# Varying a nanobody against a bacterial mechanosensitive channel protein

The surface covered by the nanobody was a mostly helical patch, with adjoining loops, on a bacterial mechanosensitive ion channel family protein. It presented a mixture of aliphatic, aromatic and charged side chains. All structures and binding effects here came from model predictions, and experiments might show something different.

Target sequence: MASAITTNYSLPERELSVRVQVGVSYDSDLEHVEKVTIEVAKEVMEEIVGDELSFEPFIRYHTFADFSINFTVIMRGREFMDQYILIHELVKKLHERYKKEGIEIPFPIRTVHMKETRP

Starting nanobody: QVQLQESGGGLVQAGGSLRLSCKASGIIFSISAMTWYRQAPGKERELVALILRDGYAFTVDSVKGRFTISRDNVQNTVYLEMNNLKPEDTAVYYCNARTGGRRQHYWGQGTQVTVSS

Computed backbone of the complex, before any changes:
Amino acid sequence: MASAITTNYSLPERELSVRVQVGVSYDSDLEHVEKVTIEVAKEVMEEIVGDELSFEPFIRYHTFADFSINFTVIMRGREFMDQYILIHELVKKLHERYKKEGIEIPFPIRTVHMKETRP
Amino acid sequence: QVQLQESGGGLVQAGGSLRLSCKASGIIFSISAMTWYRQAPGKERELVALILRDGYAFTVDSVKGRFTISRDNVQNTVYLEMNNLKPEDTAVYYCNARTGGRRQHYWGQGTQVTVSS
């Protein structure tokens, strides 16, 4: 009568915070950077996690570093492996989108050459 | 019918090597994320390595430099090359496929790896 159900083991779903550190040049328009970055994070979350989470990604500026203004991108995943996939895809898409938008990720080499005053 | 079949496990002395294979059928392998997990007795199943459809591979810190994941989309097979094995690597190793964007997971039955000191 009763059957023994031998099911494949499924991963427990564990909603988790996924954080990515990013830096942009001091010349950057921070409102533009924030808008663009959130758009990309939304695309990545929709592609990888879907729309099942009602979480809106955001960023948080936190540091004036030697060559960059640094911020954290905050996303959410639904399972443990999402963190690795989300980070990978976000970095790729941000690099591509920042290039298109003219958002500069600073290089240390440029600082050796220039301490120029800006008009 | 989705089927994942692991092979290549066994008993090996510390410092040895094994190559695990997982052959998949019934899924579109070329767009699936493939992952190796392991579970030691009394512990939670933990991620070991993953490989995405574009070839991006990740291994956890505890096995970084010793384990390498790879995939063959012609043979629908994912591999885990395990070198310099340690007793703490002893576990049942499971293959996992995550298909599409729906986060549907499929699991193999596992293959035992035992590393003796």
């Amino acid at each position: 009568m009763a059957s023994a159900i031998t099911t494949n083991y499924s991963l427990p779903e564990r909603e988790l915070s996924v954080r990515v550190q990013v830096g942009v040049s001091y010349d950057s328009d921070l409102e533009h950077v924030e808008k663009v970055t959130i758009e990309v994070a939304k695309e990545v979350m929709e592609e990888i996690v879907g729309d099942e989470l009602s979480f809106e990604p955001f960023i948080r500026y936190h540091t004036f570093a030697d060559f960059s203004i640094n911020f954290t991108v905050i996303m959410r995943g639904r399972e443990f492996m999402d963190q690795y996939i989300l980070i990978h895809e976000l970095v790729k898409k941000l690099h591509e989108r920042y290039k298109k938008e003219g958002i500069e990720i600073p290089f240390p080499i440029r600082t050796v050459h220039m301490k120029e005053t800006r008009p | 019918q989705v089927q994942l079949q692991e092979s290549g496990g066994g008993l090996v002395q510390a410092g040895g090597s094994l190559r695990l294979s997982c052959k998949a059928s019934g899924i579109i392998f070329s767009i699936s994320a493939m992952t190796w997990y392991r579970q030691a007795p009394g512990k939670e199943r933990e991620l070991v390595a993953l490989i995405l459809r574009d070839g991006y591979a990740f291994t956890v810190d505890s096995v970084k430099g010793r384990f390498t994941i790879s995939r063959d989309n012609v043979q629908n097979t994912v591999y885990l090359e395990m070198n310099n094995l340690k007793p703490e690597d002893t576990a049942v190793y499971y293959c996992n496929a995550r298909t599409g964007g729906r986060r549907q997971h499929y699991w193999g039955q596992g293959t035992q790896v035992t590393v003796s000191s």

Each variant was made from, and compared with, the parent sequence, meaning the best design up to that point. Numbering ran sequentially along each chain and followed no antibody scheme. Target residues are marked as such below, and all others belong to the nanobody.

## Variant 1: Y56->F

Y56->F in CDR2 was predicted to leave binding about the same. The change removed a hydroxyl and kept the aromatic ring. Neither the starting nanobody nor this variant could be placed reliably on the target, so there were no contacts to compare. The starting sequence remained the parent.

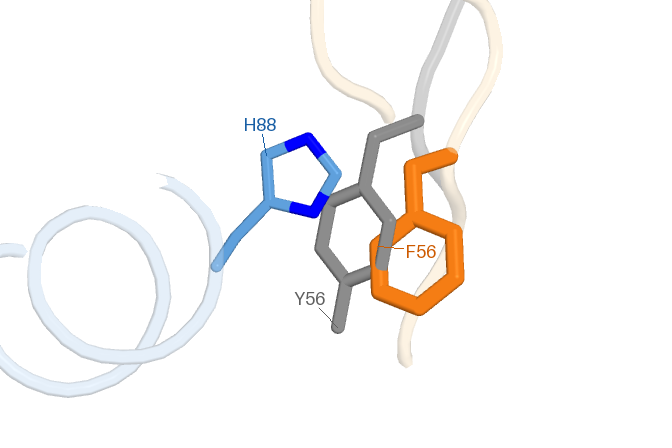
Y56->F is shown with the old side chain in gray, the new one in orange and target H88 in blue. Dashes in these pictures mark polar contacts in a single prediction; the text counts only contacts that most of the models share.

## Variant 2: R98->F and G101->M

The CDR3 changes R98->F and G101->M were predicted to improve binding. The nanobody now took a defined position, with F98 against target E79 and I85, while M101 made no lasting contact. A phenyl ring plausibly suited the isoleucine and the glutamate's carbon stem better than arginine had, although the two changes were not tested separately. Both were carried forward.

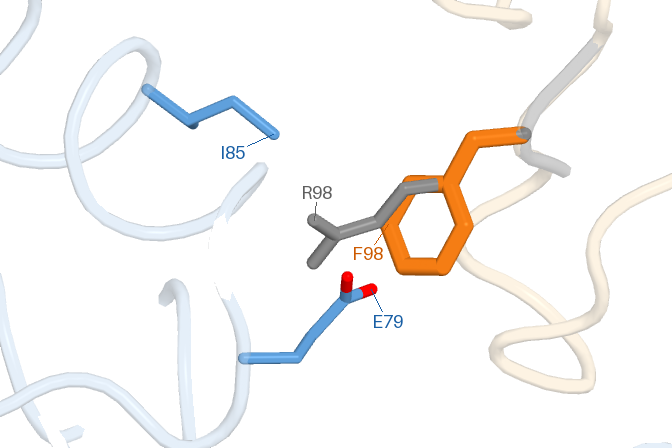
R98->F is shown with target E79 and I85, with the old binder overlaid on the new pose.

## Variant 3: A33->L, L52->F and D54->E

Together, A33->L in CDR1 and L52->F and D54->E in CDR2 were computed to be neutral. Where A33 had only grazed target M81, L33 rested on target M81 and I85. F52 added target Y84 to the leucine's contacts, and E54 preserved the hydrogen bond to target H88 and the salt bridge to target K92.

The nanobody shifted, and R103 gained a salt bridge to target E79. The added contacts did not explain the lack of a gain, and the parent sequence was kept.

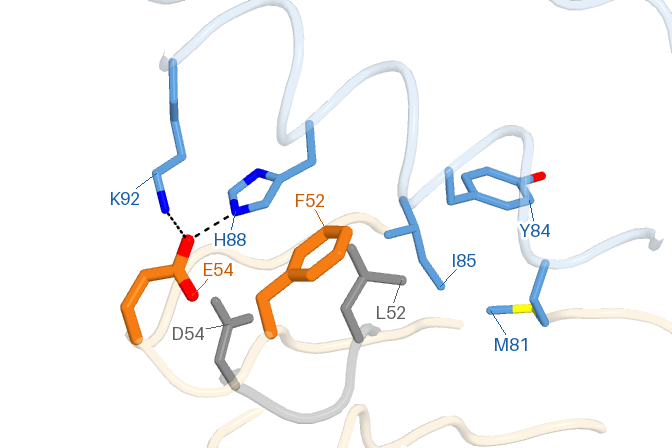
L52->F and D54->E are shown with target M81, Y84, I85, H88 and K92.

## Variant 4: T35->D, L52->I and F58->L

With T35->D in CDR1 and L52->I and F58->L in CDR2, the nanobody was predicted to bind much more weakly. In the parent, T35 had brushed target M81, L52 had met target I85 and H88, and F58 had leaned on target Y84. The variant had no dependable placement and was dropped. A charge beside methionine, altered branching at 52 or the loss of an aromatic pairing could each have contributed.

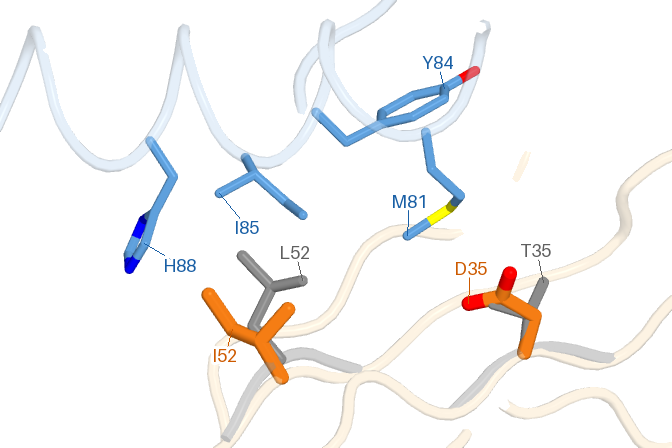
L52->I and T35->D are overlaid on the parent's pose with target M81, Y84, I85 and H88.

## Variant 5: D54->N and N96->G

D54->N in CDR2 with N96->G in CDR3 was computed to be strongly unfavorable. D54 had hydrogen-bonded to target H88 and paired with target K92, despite the like charge of target E89 nearby. Asparagine would remove that repulsion but also the salt bridge. N96 had made no regular target contact, though glycine there might have loosened the loop. No clear pose remained, and neither change was kept.

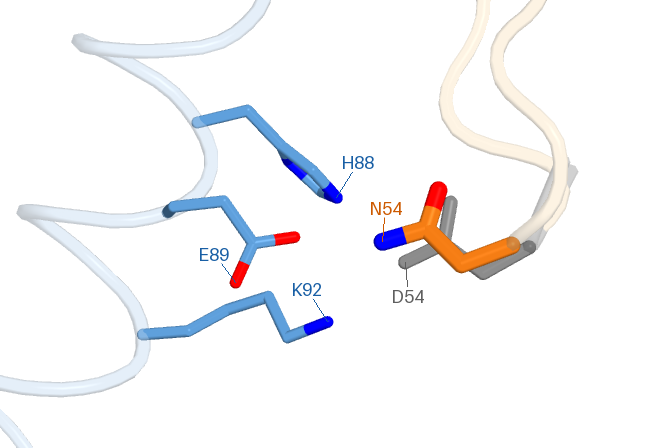
D54->N is overlaid on the parent's pose with target H88, E89 and K92.

## Variant 6: Y56->P, F98->Y and H105->K

Y56->P in CDR2, with F98->Y and H105->K in CDR3, was predicted to impair binding severely. Y56 had lain against target H88 and F98 against target E79 and I85, while H105 had hydrogen-bonded to target E79 and touched target M81. The variant lost its defined position and was discarded. Proline may have distorted CDR2, the added hydroxyl may have been costly to bury, or flexible lysine may have replaced the histidine ring poorly.

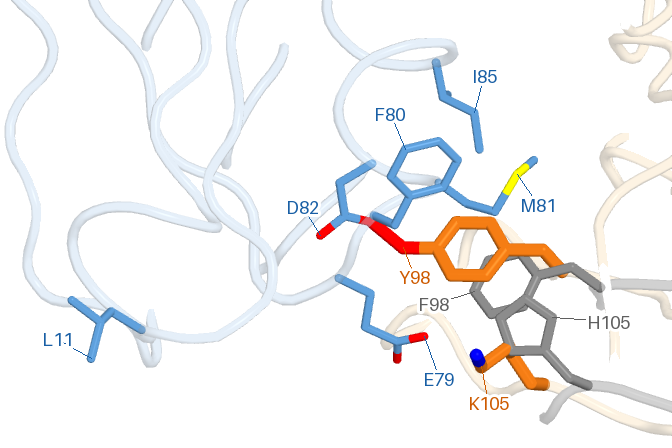
F98->Y and H105->K are shown with target residues including E79, M81, D82 and I85.

## Variant 7: L50->Y, L52->I and Y56->S

The CDR2 changes L50->Y, L52->I and Y56->S were computed to be highly unfavorable. L50 had sat against target M81 and Y84, where tyrosine may have been too bulky. The other changes reshaped or shortened side chains that had both touched target H88. Without a trustworthy pose, these effects could not be separated, and the parent sequence stood.

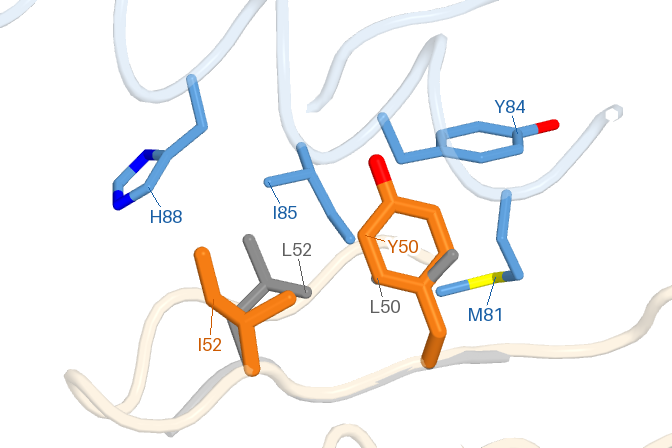
L50->Y and L52->I are overlaid on the parent's pose with target M81, Y84, I85 and H88.

## Variant 8: Y56->S

On its own, Y56->S was predicted to impair binding. Serine was probably too short to replace the ring's packing against target H88, and the nanobody's placement became uncertain. The loss was smaller than in variant 7, suggesting that L50->Y, L52->I or both had added harm there. Y56 was retained.

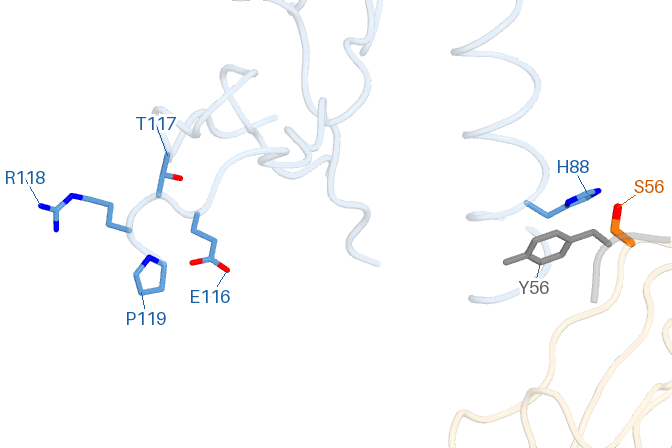
Y56->S is shown with target H88, E116, T117, R118 and P119.

## Variant 9: L52->F

L52->F alone made little difference to predicted binding. The larger side chain kept its contacts with target I85 and H88 and also reached target Y84. The pose moved, and R53 formed salt bridges with target E47 and E89. As in variant 3, extra contacts brought no clear benefit, and the parent sequence was unchanged.

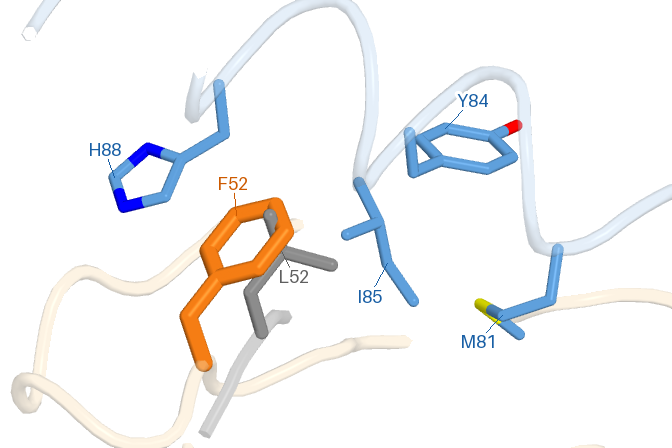
L52->F is shown with target M81, Y84, I85 and H88.

## Variant 10: G100->V

With G100->V in CDR3, the nanobody was predicted to bind more tightly. Glycine had made no consistent contact, whereas valine met target I48 in a shifted pose. The gain could have come from pairing two branched hydrophobic side chains, from stiffening the loop, or from both. V100 joined F98 and M101 in the parent sequence.

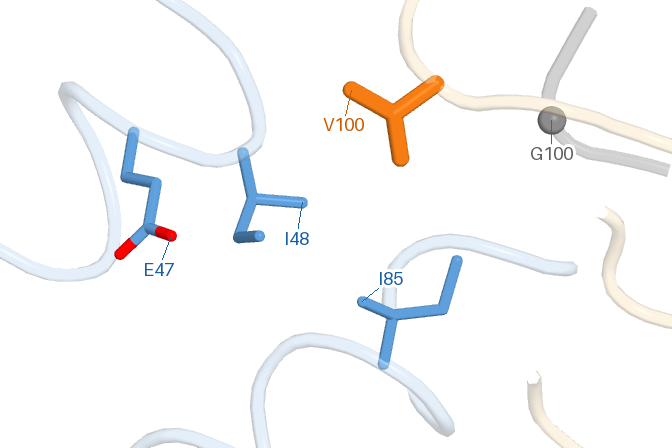
G100->V is shown with target E47, I48 and I85.

## Variant 11: S32->Y, L52->F and A57->T

S32->Y in CDR1, with L52->F and A57->T in CDR2, was computed to be favorable. F52 again spanned target Y84, I85 and H88, and framework Y37 gained contact with target F80. Positions 32 and 57 had no persistent target contact before or after.

Because L52->F had been neutral in an earlier parent, the gain may have depended on V100 or on indirect effects of Y32 and T57. All three changes were carried forward.

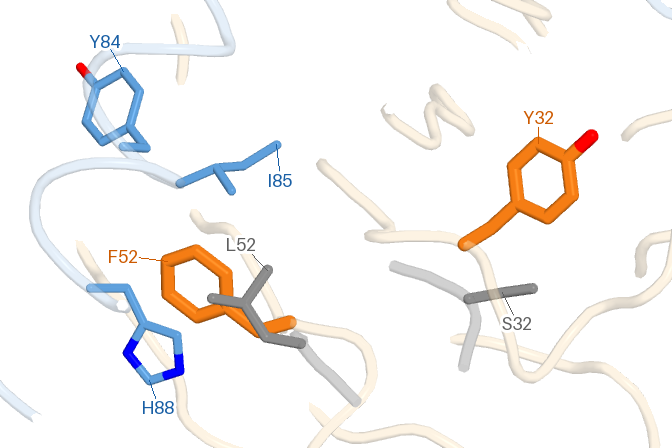
L52->F and S32->Y are shown with target Y84, I85 and H88.

## Variant 12: D54->Y and R103->N

D54->Y in CDR2 and R103->N in CDR3 were predicted to impair binding greatly. D54 had engaged target H88 and K92. R103 had formed a salt bridge with target D82, hydrogen-bonded to the backbone of target I48 and lain along target R78 despite their like charges. Neither replacement could form a salt bridge, which may explain why no settled pose was found. The variant was set aside.

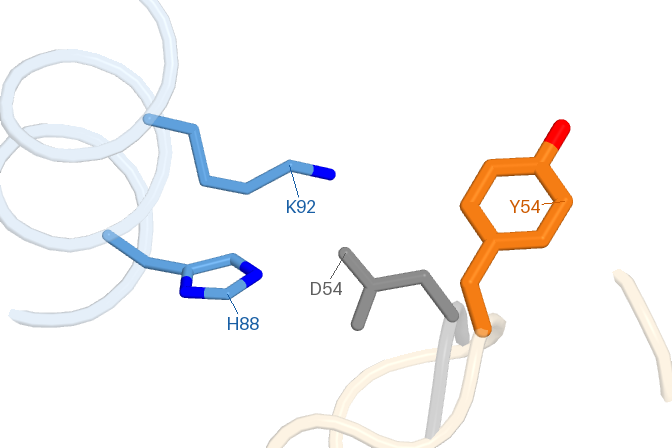
D54->Y is overlaid on the parent's pose with target H88 and K92.

## Variant 13: L50->F and F52->Y

The variant carrying L50->F and F52->Y in CDR2 was predicted to bind far more weakly. F50 still met target M81 and Y84, but Y52 lost target Y84 while keeping target I85 and H88. As the nanobody shifted, Y37 left target F80 and R103 gained a salt bridge to target E79. Extra bulk at 50 or the hydroxyl at 52 may have disturbed the fit around the target's aromatic rings. Neither change was adopted.

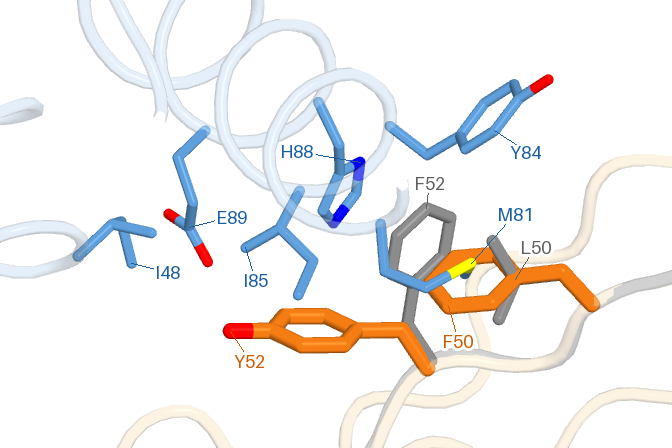
F52->Y and L50->F are shown with target residues including M81, Y84, I85 and H88, with the old binder overlaid on the new pose.

## Variant 14: A33->T and R53->K

A33->T in CDR1 and R53->K in CDR2 were predicted to improve binding. A33 had no stable contact in this parent, and T33 only grazed target M81 and I85 as the pose adjusted. Neither arginine nor lysine at 53 held a regular contact. These small differences did not account for the gain or show which change mattered. Both entered the parent sequence.

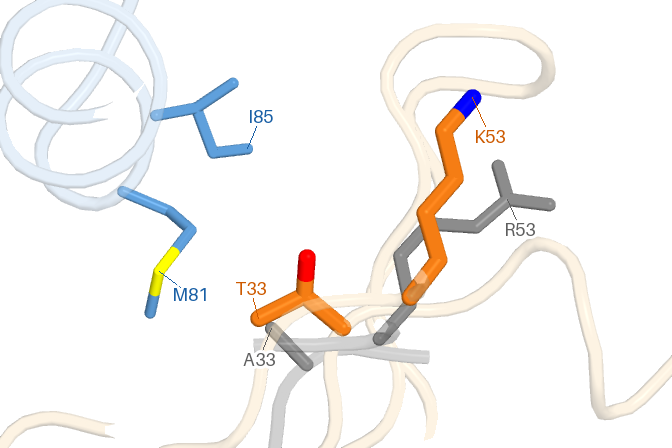
A33->T and R53->K are shown with target M81 and I85.

## Variant 15: L50->M, D54->G and R103->H

L50->M and D54->G in CDR2, with R103->H in CDR3, were computed to be very unfavorable. L50 had rested on target Y84, and the variant could no longer be placed with confidence. Glycine left no side chain for target H88 or K92, while histidine, shorter than arginine and mostly neutral, was unlikely to span target D82 and the backbone of target I48. The effect of methionine could not be isolated, and the parent sequence was kept.

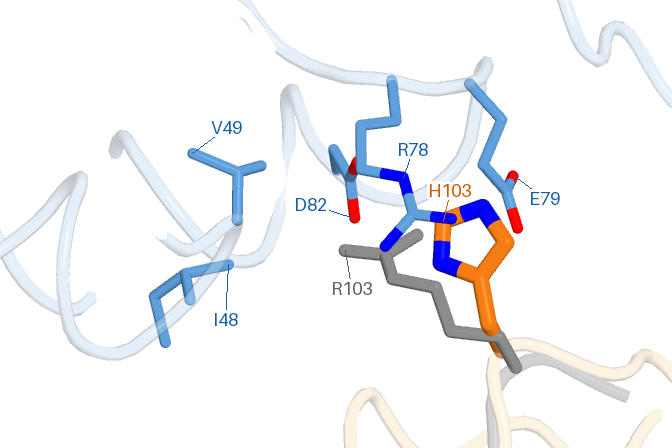
R103->H is overlaid on the parent's pose with target I48, V49, R78, E79 and D82.

## Variant 16: Y106->W

Y106->W in CDR3 left predicted binding essentially unchanged. Neither ring made a sustained contact with the target, which fitted a position outside the interface that could accept a larger aromatic group. Y106 stayed in the parent sequence.

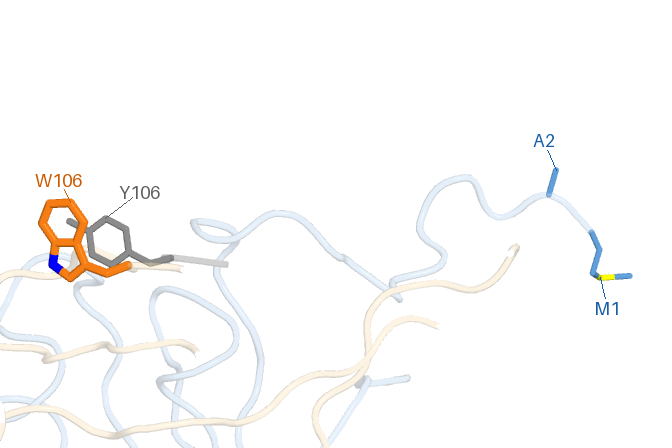
Y106->W is shown with target M1 and A2.

## Variant 17: Y56->V, F98->N and Y106->F

With Y56->V in CDR2 and F98->N and Y106->F in CDR3, binding was predicted to be much weaker. Y56 had covered target H88, F98 had lain across target E79, M81 and I85, and Y106 had no fixed partner. Losing the two contacting rings was the likeliest cause, since valine had less reach and asparagine was small and polar. The variant had no reliable pose and was dropped.

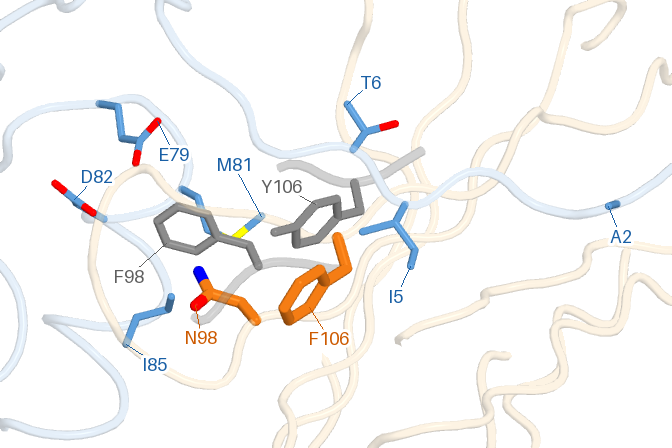
F98->N and Y106->F are shown with target residues including E79, M81, D82 and I85.

## Variant 18: T35->D, R103->I and Y106->L

T35->D in CDR1, with R103->I and Y106->L in CDR3, was predicted to impair binding sharply. T35 had packed against target M81, a poor neighbor for a carboxylate. Isoleucine could reproduce neither R103's salt bridge to target D82 nor its hydrogen bond to target I48. Either change could explain the loss of a defined pose, whereas Y106 had no steady contact to lose. None was carried forward.

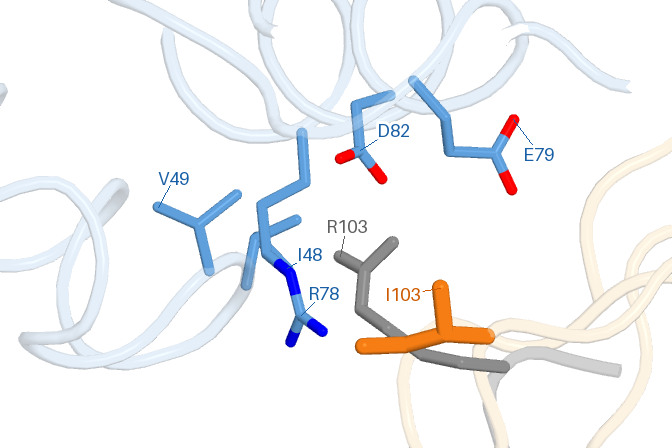
R103->I is overlaid on the parent's pose with target I48, V49, R78, E79 and D82.

## Variant 19: Y56->L and H105->F

Y56->L in CDR2 and H105->F in CDR3 were computed to be strongly unfavorable. H105 had both touched and hydrogen-bonded to target E79, and phenylalanine offered that carboxylate no side-chain donor. Leucine at 56 also lacked a flat ring to set against target H88. Either loss may have left the placement unresolved, and the parent sequence was retained.

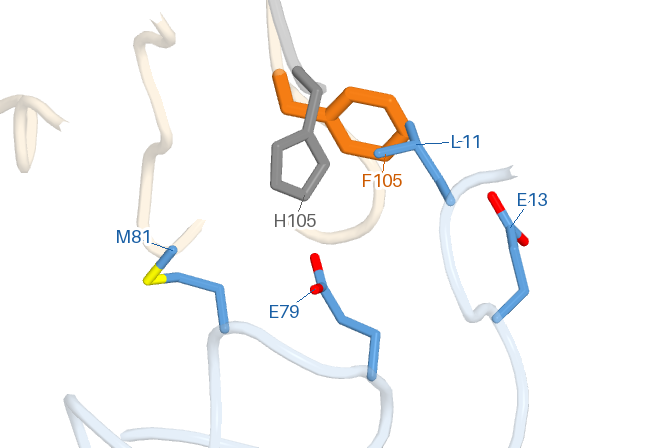
H105->F is overlaid on the parent's pose with target L11, E13, E79 and M81.

## The resulting design

The best design was variant 14, which carried S32->Y, A33->T, L52->F, R53->K, A57->T, R98->F, G100->V and G101->M. It was predicted to bind far more tightly than the starting nanobody, with a confidently modelled interface.

Final nanobody: QVQLQESGGGLVQAGGSLRLSCKASGIIFSIYTMTWYRQAPGKERELVALIFKDGYTFTVDSVKGRFTISRDNVQNTVYLEMNNLKPEDTAVYYCNAFTVMRRQHYWGQGTQVTVSS

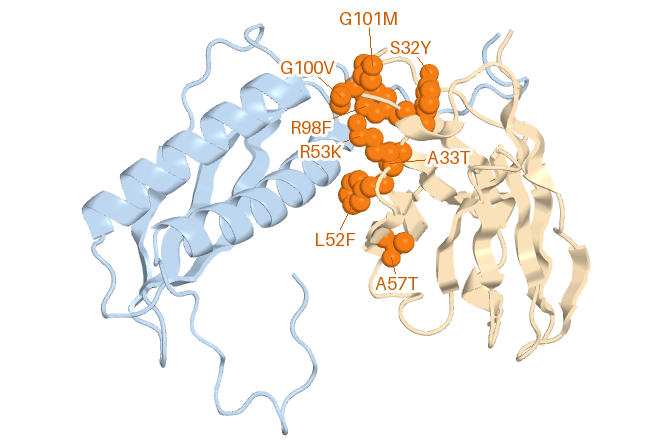
The whole final complex is shown with the target in pale blue, the nanobody in pale orange and the side chains that differ from the start as orange spheres.

## What the target wanted from a binder

The predictions favored a hydrophobic, largely aromatic face against the target helix. F98 covered target E79, M81 and I85, F52 covered target Y84, I85 and H88, and Y56 lay against target H88. L50 and F58 met target Y84, and small, uncharged T35 met target M81. In the framework, Y37 and L47 reached target F80, with L47 also touching target Y84. Valine was favored over glycine at 100, although its contact with target I48 did not persist in the final model.

Around this face, the favored designs kept specific polar partners: an acid at 54 for target H88 and K92, arginine at 103 for target D82 and the backbone of target I48, and histidine at 105 for target E79.

The predictions argued against removing those charges or that histidine, losing the rings at 56, 58 or 98, placing an acid at 35, or putting an aromatic group at 50. Only Y56->S isolated one of these penalties, so the rest remained inferences from combined changes. Extra contacts, even salt bridges, did not by themselves ensure tighter predicted binding.